# A nanobody against a dienelactone hydrolase family protein

An arginine sits on a surface loop of the target, a dienelactone hydrolase family protein from Actinomycetes. Its side chain offers a partner both a positive charge to pair with and a flat group to lie against. Elsewhere the site presents helical turns bearing acidic and basic residues, along with exposed backbone. The binder is a nanobody of 113 residues.

Target sequence: DCPAAVDGPVALVGYCMGAQLALYTAGTHPDRVAAVAGFHGARLATDLPDSPHLLADRITAEVYFGQAENDSAKELERLEKALSEAGVRHRCEVYPGTQHGYTQADTSAYDEEGDRRHRAAMLDLLSRTFRQQSR

Starting nanobody: QVQLQESGGGLVQPGGSLRLSCAASGTTLRLIQMGWYRQAPGKERELVASIYDDDDALYAESVEGRFTISRDNVKNTLYLQMNSLKPEDTAMYYCRDKRYGSWGQGTQVTVSS

Computed backbone of the complex, before any changes:
Amino acid sequence: DCPAAVDGPVALVGYCMGAQLALYTAGTHPDRVAAVAGFHGARLATDLPDSPHLLADRITAEVYFGQAENDSAKELERLEKALSEAGVRHRCEVYPGTQHGYTQADTSAYDEEGDRRHRAAMLDLLSRTFRQQSR
Amino acid sequence: QVQLQESGGGLVQPGGSLRLSCAASGTTLRLIQMGWYRQAPGKERELVASIYDDDDALYAESVEGRFTISRDNVKNTLYLQMNSLKPEDTAMYYCRDKRYGSWGQGTQVTVSS
Repeated sequence: DCPAAVDGPVALVGYCMGAQLALYTAGTHPDRVAAVAGFHGARLATDLPDSPHLLADRITAEVYFGQAENDSAKELERLEKALSEAGVRHRCEVYPGTQHGYTQADTSAYDEEGDRRHRAAMLDLLSRTFRQQSR
Repeated sequence: QVQLQESGGGLVQPGGSLRLSCAASGTTLRLIQMGWYRQAPGKERELVASIYDDDDALYAESVEGRFTISRDNVKNTLYLQMNSLKPEDTAMYYCRDKRYGSWGQGTQVTVSS
């Protein structure tokens, strides 16, 4: 046996393109990824064959997305449908009044309430994910 | 490689009950995220219920309150208790092991007077 390979489930947190990557990684490594939190994510559910929503039937992670109001609502609806049909535990929200990049304090996109909400959601997901595994 | 075998289907009258079983074999009996799906003739396969590694469950709206998913991790067996069955529940029912992507062969449930 290889104990190091067995005992290390991870959570992935991604922003913008990083959210796409986090979701994709959860689909390609379902035995390693326990949770995904994505924020103002891009290209989550495109028409391209490598779009991460197409991997929903492989995802065992719990998935959370906190999307900006100006992110694609159509892609979010497609992602949510794929996750629901695949039985993925998930919650996808649109943060009112925000725009893409709302977590980036040094930009004009920054939104203090959105930033606080995203941190709270991320910590809630991580707490639930790893509290059950701490035994 | 995981092998899944469903059983417990059959013909039942509206309002009746059935209990489906799905026995898993061919691999270790650890934390299996599993689900039940169904496919009626001419329709796409749809999720019926999922069970997660903490035994929390999710149900399709059409079956909530009538169906119960459960499992026995020692036996690596998944169950679906189906109560108050309706003709609309008629379908081939499949279990799935989401960790390895395996599907069972299916068991037919027919609800007809």

Numbering runs sequentially along each chain and follows no antibody scheme. All structures and outcomes here come from computation, and no affinity has been measured.

The arginine is the target's R89. In the starting model, the binder's CDR2 loop meets it through a salt bridge from D54 and the ring of Y52, which also rests against target G87 and hydrogen bonds to its backbone. In CDR3, R96 engages the charge and backbone of target D57, while K98 lies along D57 and hydrogen bonds to the backbone of target I59 and A86. Q33 in CDR1 contacts target T60, and framework L47 leans on target E85.

Each step alters the template, meaning the best design so far, and is compared with it.

## Step 1. Position 52

Changing Y to F at position 52 is predicted to be harmless. This CDR2 residue loses its hydroxyl, and with it the hydrogen bond to target G87. It also stops resting against G87, but the ring stays against target R89, suggesting that the ring matters more than the hydroxyl. With no gain, the template stays as it is.

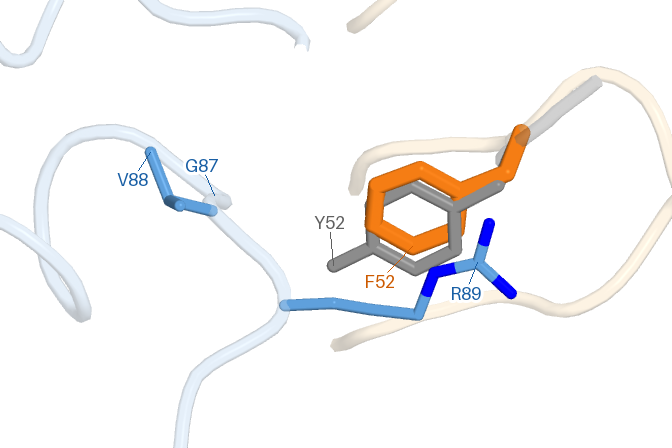
Y to F at position 52 beside target G87, V88 and R89, with the old side chain in gray, the new one in orange and the target's residues in blue. These views use one predicted model apiece and draw its polar contacts as dashes; the text counts only contacts that most of the models share.

## Step 2. Positions 53 and 56

With D to E at position 53 and D to E at position 56, computed binding holds about level. Both CDR2 side chains lengthen and keep their charge. Position 56 goes from grazing target R89 to forming a salt bridge with it, while position 53 loses its faint contact with target R89 and Q132. The binder's K98 also lets go of target D57 and I59, so gains and losses may cancel. Neither change is kept.

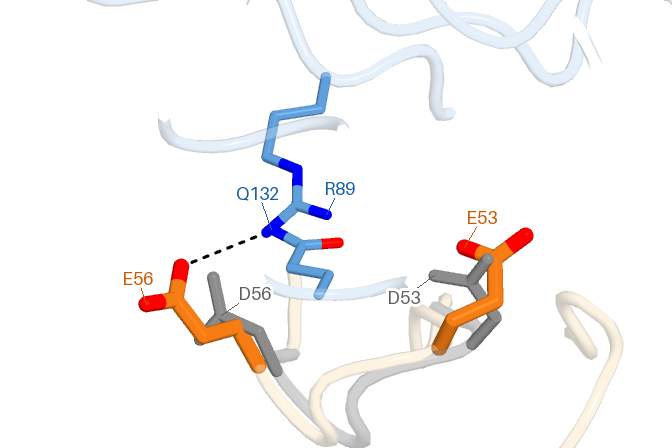
D to E at positions 53 and 56, with target R89 and Q132.

## Step 3. Position 53

Changing D to N at position 53 is predicted to diminish binding. The aspartate only brushes target R89 and Q132, yet the variant cannot be placed on the target with confidence. Asparagine is similar in size but neutral, and glutamate was tolerated in step 2, so negative charge near R89 may help even without a steady contact. D53 stays.

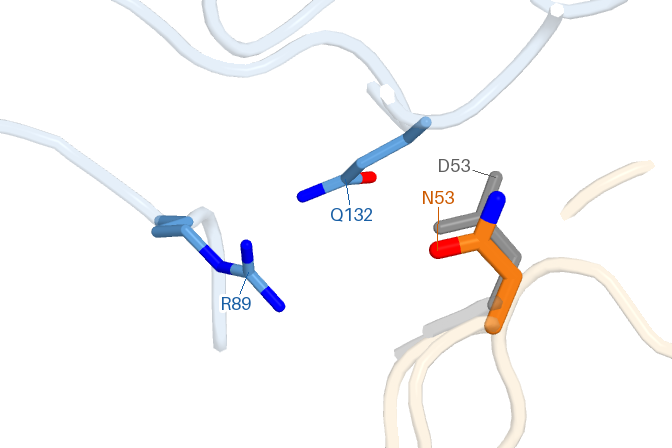
D to N at position 53, with target R89 and Q132.

## Step 4. Position 101

For G to N at position 101, computed binding goes up. The CDR3 glycine has no lasting contact with the target, and the asparagine just reaches target R58. So light a touch hardly explains the gain, though replacing a flexible glycine might also steady the loop. This design becomes the template.

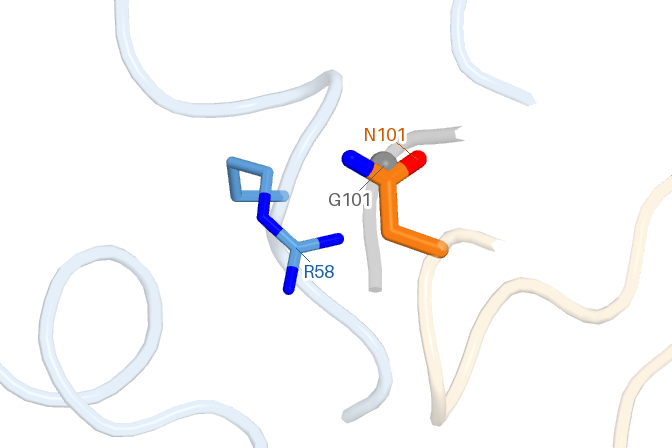
G to N at position 101, with target R58.

## Step 5. Position 98

Changing K to I at position 98 is predicted to be very harmful. The CDR3 lysine hydrogen bonds to the backbone of target I59 and A86, and without it no reliable binding arrangement emerges. Its long chain probably delivers a positive amino group to backbone carbonyl oxygens, which a short, branched hydrocarbon cannot do. The template keeps K98.

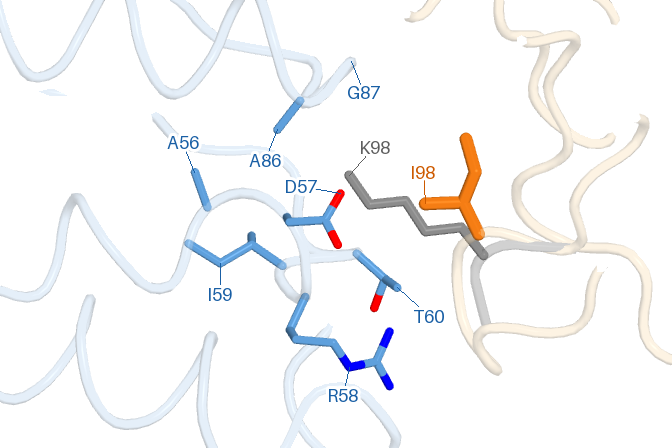
K to I at position 98, with the variant laid onto the earlier design's pose, near target D57, I59 and A86.

## Step 6. Position 50

With S to R at position 50, computed binding goes down sharply. The small CDR2 serine skims target G87, whereas the arginine variant has no dependable placement. There may be too little room for arginine, and its charge may be unwelcome near target R89. The change is dropped.

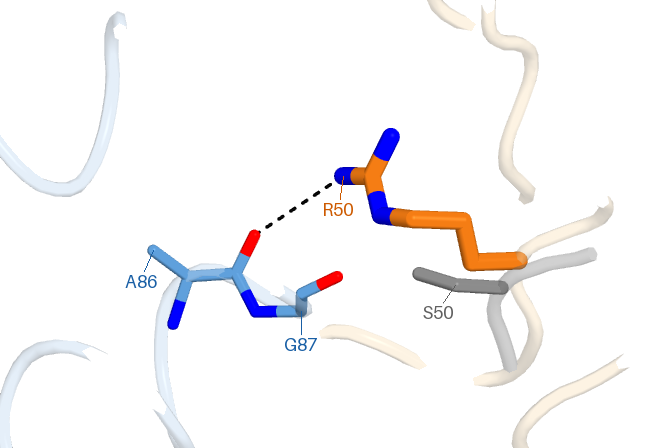
S to R at position 50, with target A86 and G87.

## Step 7. Positions 50 and 54

Together, S to T at position 50 and D to F at position 54 are predicted to diminish binding greatly. In the template, S50 lies just within reach of target G87, and D54 forms a salt bridge with target R89 while resting against Q132. The variant's position on the target is uncertain. Losing the salt bridge is a plausible cause, but so is crowding by threonine's extra methyl group, and this step cannot separate them. Neither change is kept.

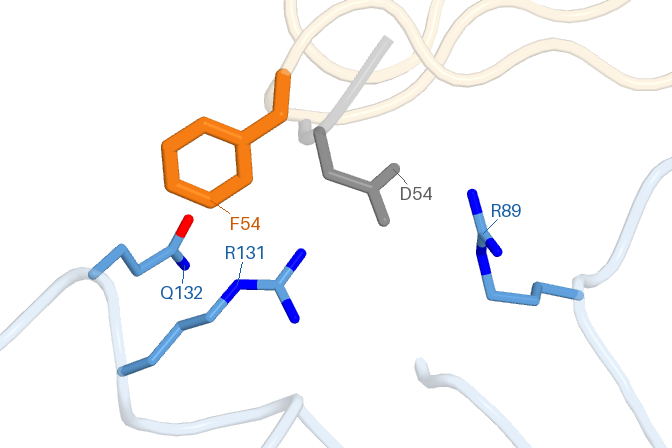
D to F at position 54, with target R89, R131 and Q132.

## Step 8. Positions 52 and 96

Combining Y to T at position 52 with R to K at position 96 sends computed binding far down. Threonine removes the ring that lies against target R89 and the tyrosine hydroxyl that reaches target G87. Lysine keeps the charge of R96, which pairs with target D57 despite sitting near the positive target R58, but it lacks arginine's broad hydrogen-bonding group. No trustworthy complex results, and either change could be responsible. The template stands.

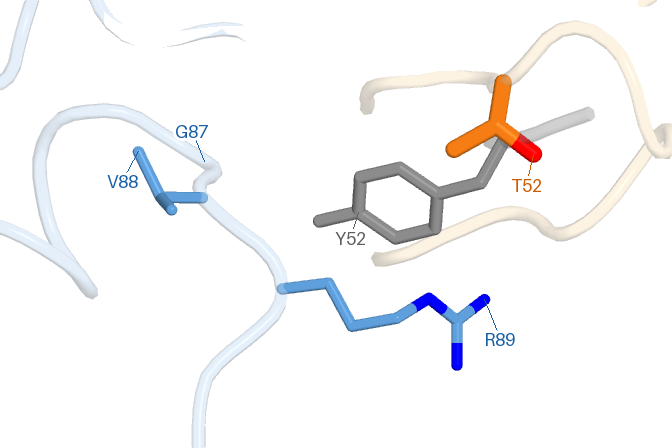
Y to T at position 52, with target G87, V88 and R89.

## Step 9. Position 99

Changing R to L at position 99 is predicted to boost binding. The CDR3 arginine makes only glancing contact with target R58 and T60. Leucine settles against target P30 and D31, and its backbone hydrogen bonds to R58. A compact nonpolar side chain probably suits the proline ring, and it removes a positive charge near R58.

Other binder residues adjust: Q33 leaves target T60 to hydrogen bond with the backbone of target G87, and K98 now lies against T60. L99 joins N101 in the template.

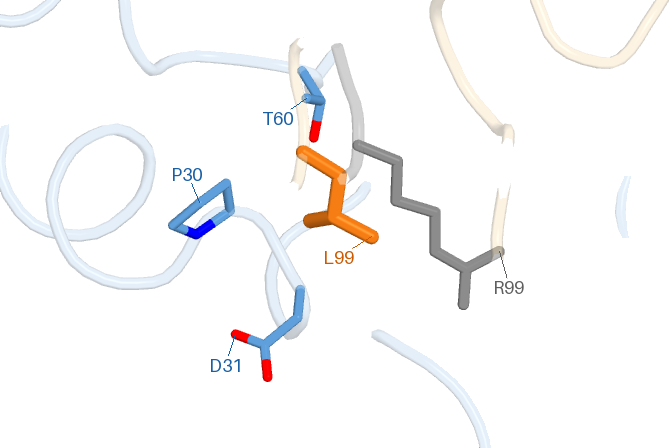
R to L at position 99, with target P30, D31 and T60.

## Step 10. Positions 52 and 55

The pairing of Y to F at position 52 with D to G at position 55 is predicted to be helpful. F52 again keeps the ring against target R89 and gives up the hydrogen bond to G87. Position 55 has no steady target contact before or after. The binder's L58 comes to rest against target G87, while K98 loses a hydrogen bond to the backbone of target A56.

Phenylalanine alone made little difference in step 1, so glycine may be easing the CDR2 turn. However, the template has changed since then and glycine is not tested alone, so the credit belongs to the pair. Both are carried forward.

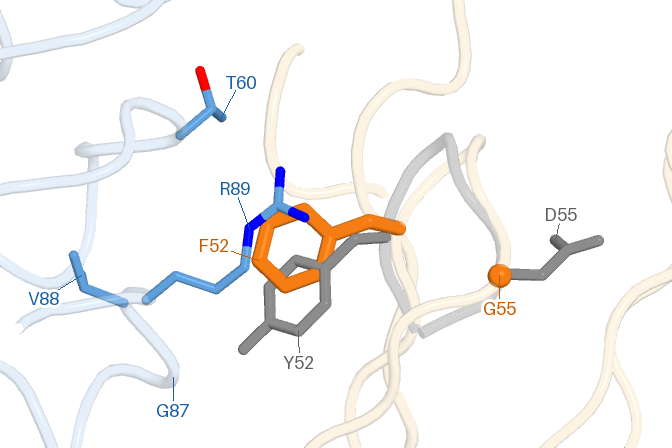
Y to F at position 52 and D to G at position 55, with target T60, G87, V88 and R89.

## Step 11. Position 99

Computed binding goes down steeply with L to W at position 99. Tryptophan lies against target D31 and T60, giving up leucine's contact with P30 and its backbone hydrogen bond to R58. The binder's Q33 moves from target G87 back to T60, and L47 regains target E85. Hydrogen bonds from binder R30 to target D31 and from binder D54 to target Q132 disappear. The large ring appears to shift the whole interface, so L99 stays.

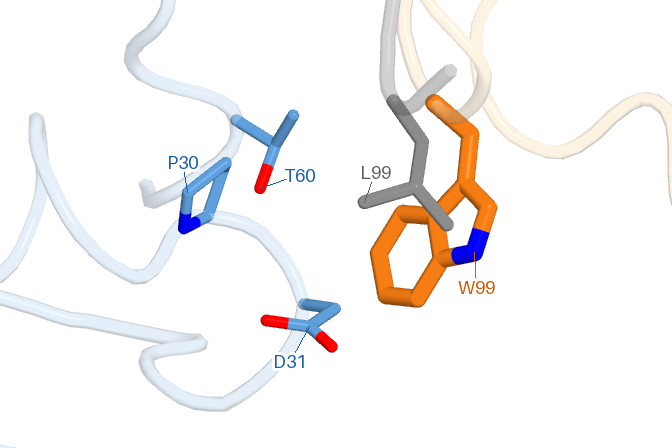
L to W at position 99, with target P30, D31 and T60.

## Step 12. Position 30

Changing R to N at position 30 leaves predicted binding about the same. The CDR1 arginine hydrogen bonds to the backbone of target D31, while the shorter asparagine makes no regular contact. The binder's L58 picks up contact with target R89. The lost bond seems dispensable, or is offset, and the template keeps R30.

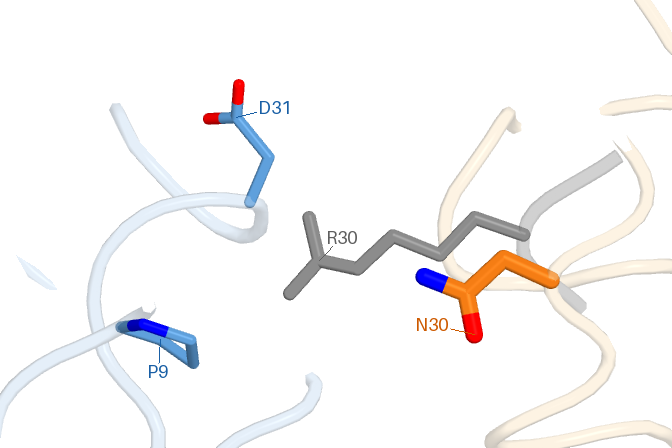
R to N at position 30, with target P9 and D31.

## Step 13. Position 52

Changing F to I at position 52 is predicted to be severely harmful. Phenylalanine lies against target R89, but the isoleucine variant finds no convincing fit. Both are nonpolar, so shape is the likelier issue: a branched side chain cannot offer arginine a flat aromatic face. F52 stays.

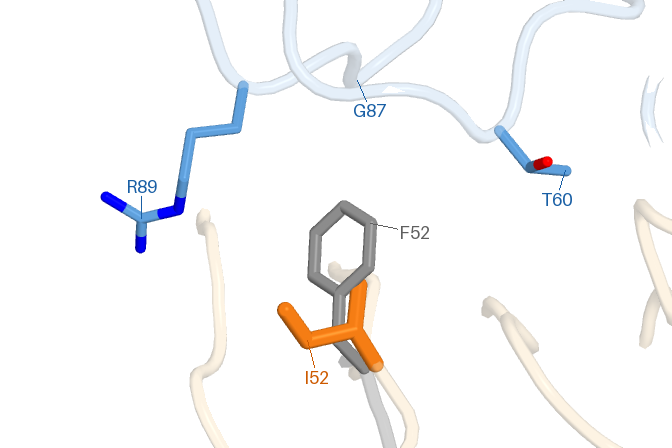
F to I at position 52, with target T60, G87 and R89.

## Step 14. Position 99

With L to R at position 99, which restores the starting residue, computed binding goes down. Arginine only grazes target T60, and the contacts with target P30, D31 and R58 vanish. So do the hydrogen bonds from binder R30 to target D31 and from binder D54 to target Q132. This agrees with step 9 and suggests that leucine helps seat the wider interface. The change is dropped.

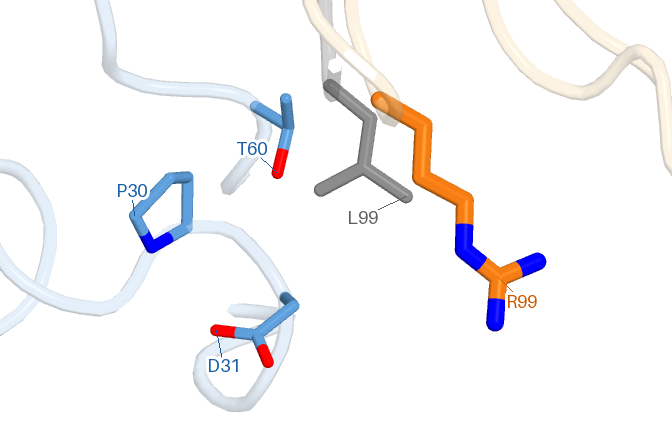
L to R at position 99, with target P30, D31 and T60.

## Step 15. Position 101

Changing N to L at position 101 is predicted to diminish binding markedly. Asparagine by now rests against target R58, and leucine does too. The differences lie elsewhere: the binder's K98 loses its backbone hydrogen bond to R58, and D54 loses its bond to target Q132. Binder L58 gains contact with target R89 and binder R96 moves away from the like charge of R58, but these evidently do not compensate. A small polar side chain may hold CDR3 in a better shape than either glycine or leucine. N101 stays.

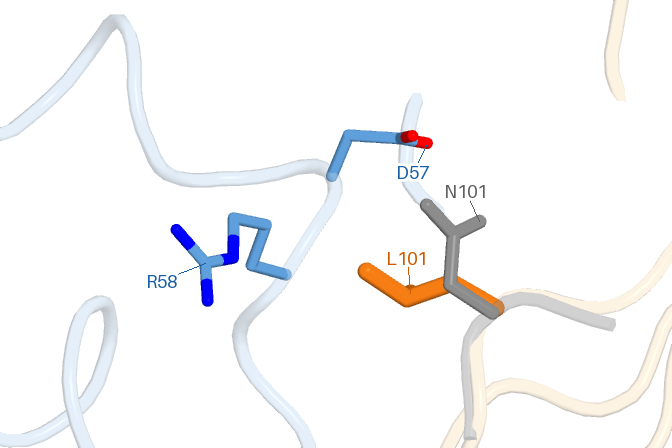
N to L at position 101, with target D57 and R58.

## Step 16. Position 56

Changing D to Y at position 56 is predicted to be harmless. The aspartate, which in this template forms a salt bridge with target R89, gives way to a ring lying against the same arginine. The binder's K98 also regains its hydrogen bond to the backbone of target A56. Charge pairing and aromatic contact seem roughly interchangeable here, and the template is unchanged.

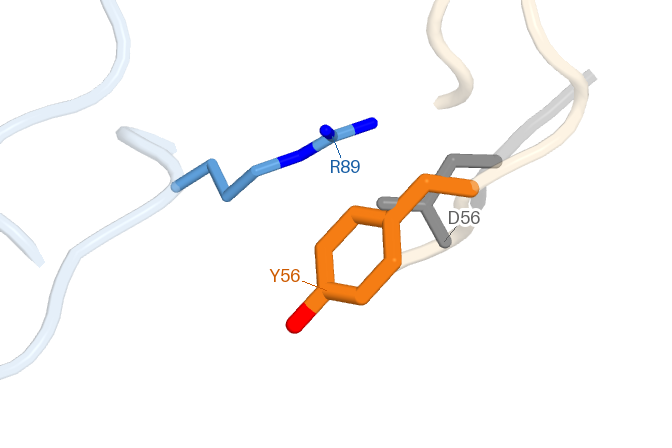
D to Y at position 56, with target R89.

## Step 17. Position 52

For F to M at position 52, computed binding goes down. Methionine still lies against target R89, so the contacts alone do not explain the loss. Its flexible chain may fit where isoleucine could not, while still falling short of an aromatic ring. The template keeps F52.

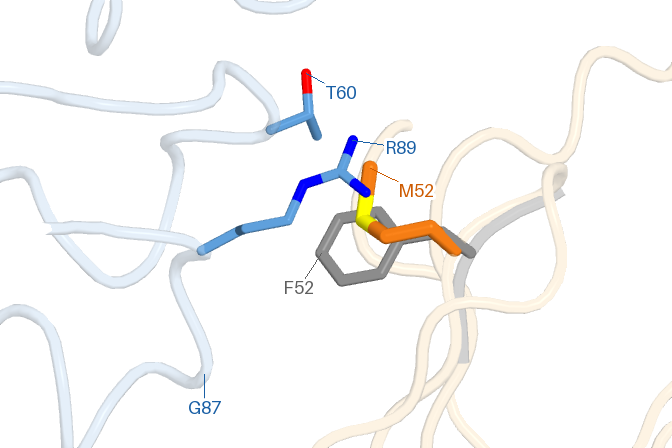
F to M at position 52, with target T60, G87 and R89.

## The resulting design

The best design is the template from step 10, carrying Y to F at position 52, D to G at position 55, R to L at position 99 and G to N at position 101. Its computed binding is far above that of the start, and its interface is modelled with confidence.

Final nanobody: QVQLQESGGGLVQPGGSLRLSCAASGTTLRLIQMGWYRQAPGKERELVASIFDDGDALYAESVEGRFTISRDNVKNTLYLQMNSLKPEDTAMYYCRDKLYNSWGQGTQVTVSS

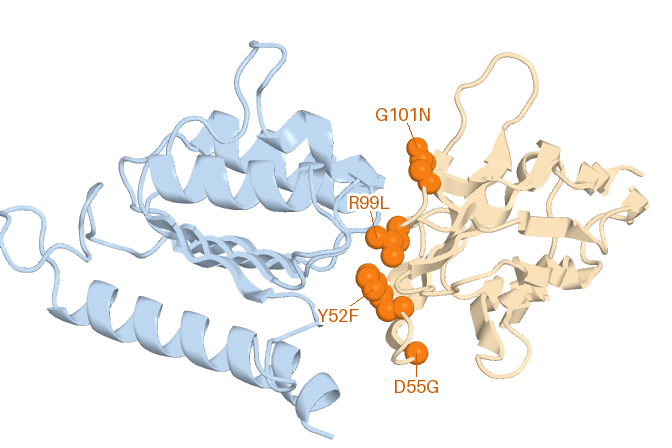
The whole final complex, with the target in pale blue, the binder in pale orange and the side chains that differ from the start as orange spheres.

## What this target wants from a binder

Around target R89, the predictions favor an aromatic ring at binder position 52 with acidic neighbors. D54 forms a salt bridge and D53 appears to help through its charge, while position 56 accepts an acid or a tyrosine. Glycine at 55 is favored in combination with F52.

Along target D57 to T60, they favor lysine at binder position 98 to reach exposed backbone and a small polar asparagine at 101 beside target R58. R96 supplies a salt bridge to D57, though its importance is not tested alone. Against target P30 and D31, the preferred residue at 99 is a medium-sized, nonpolar leucine. The hydrogen bonds from binder R30 and the Y52 hydroxyl look optional.

The predictions argue against replacing the ring at 52 with an aliphatic side chain, neutralizing 53, or putting arginine at 50. In CDR3, they disfavor isoleucine at 98, tryptophan or arginine at 99, and leucine at 101.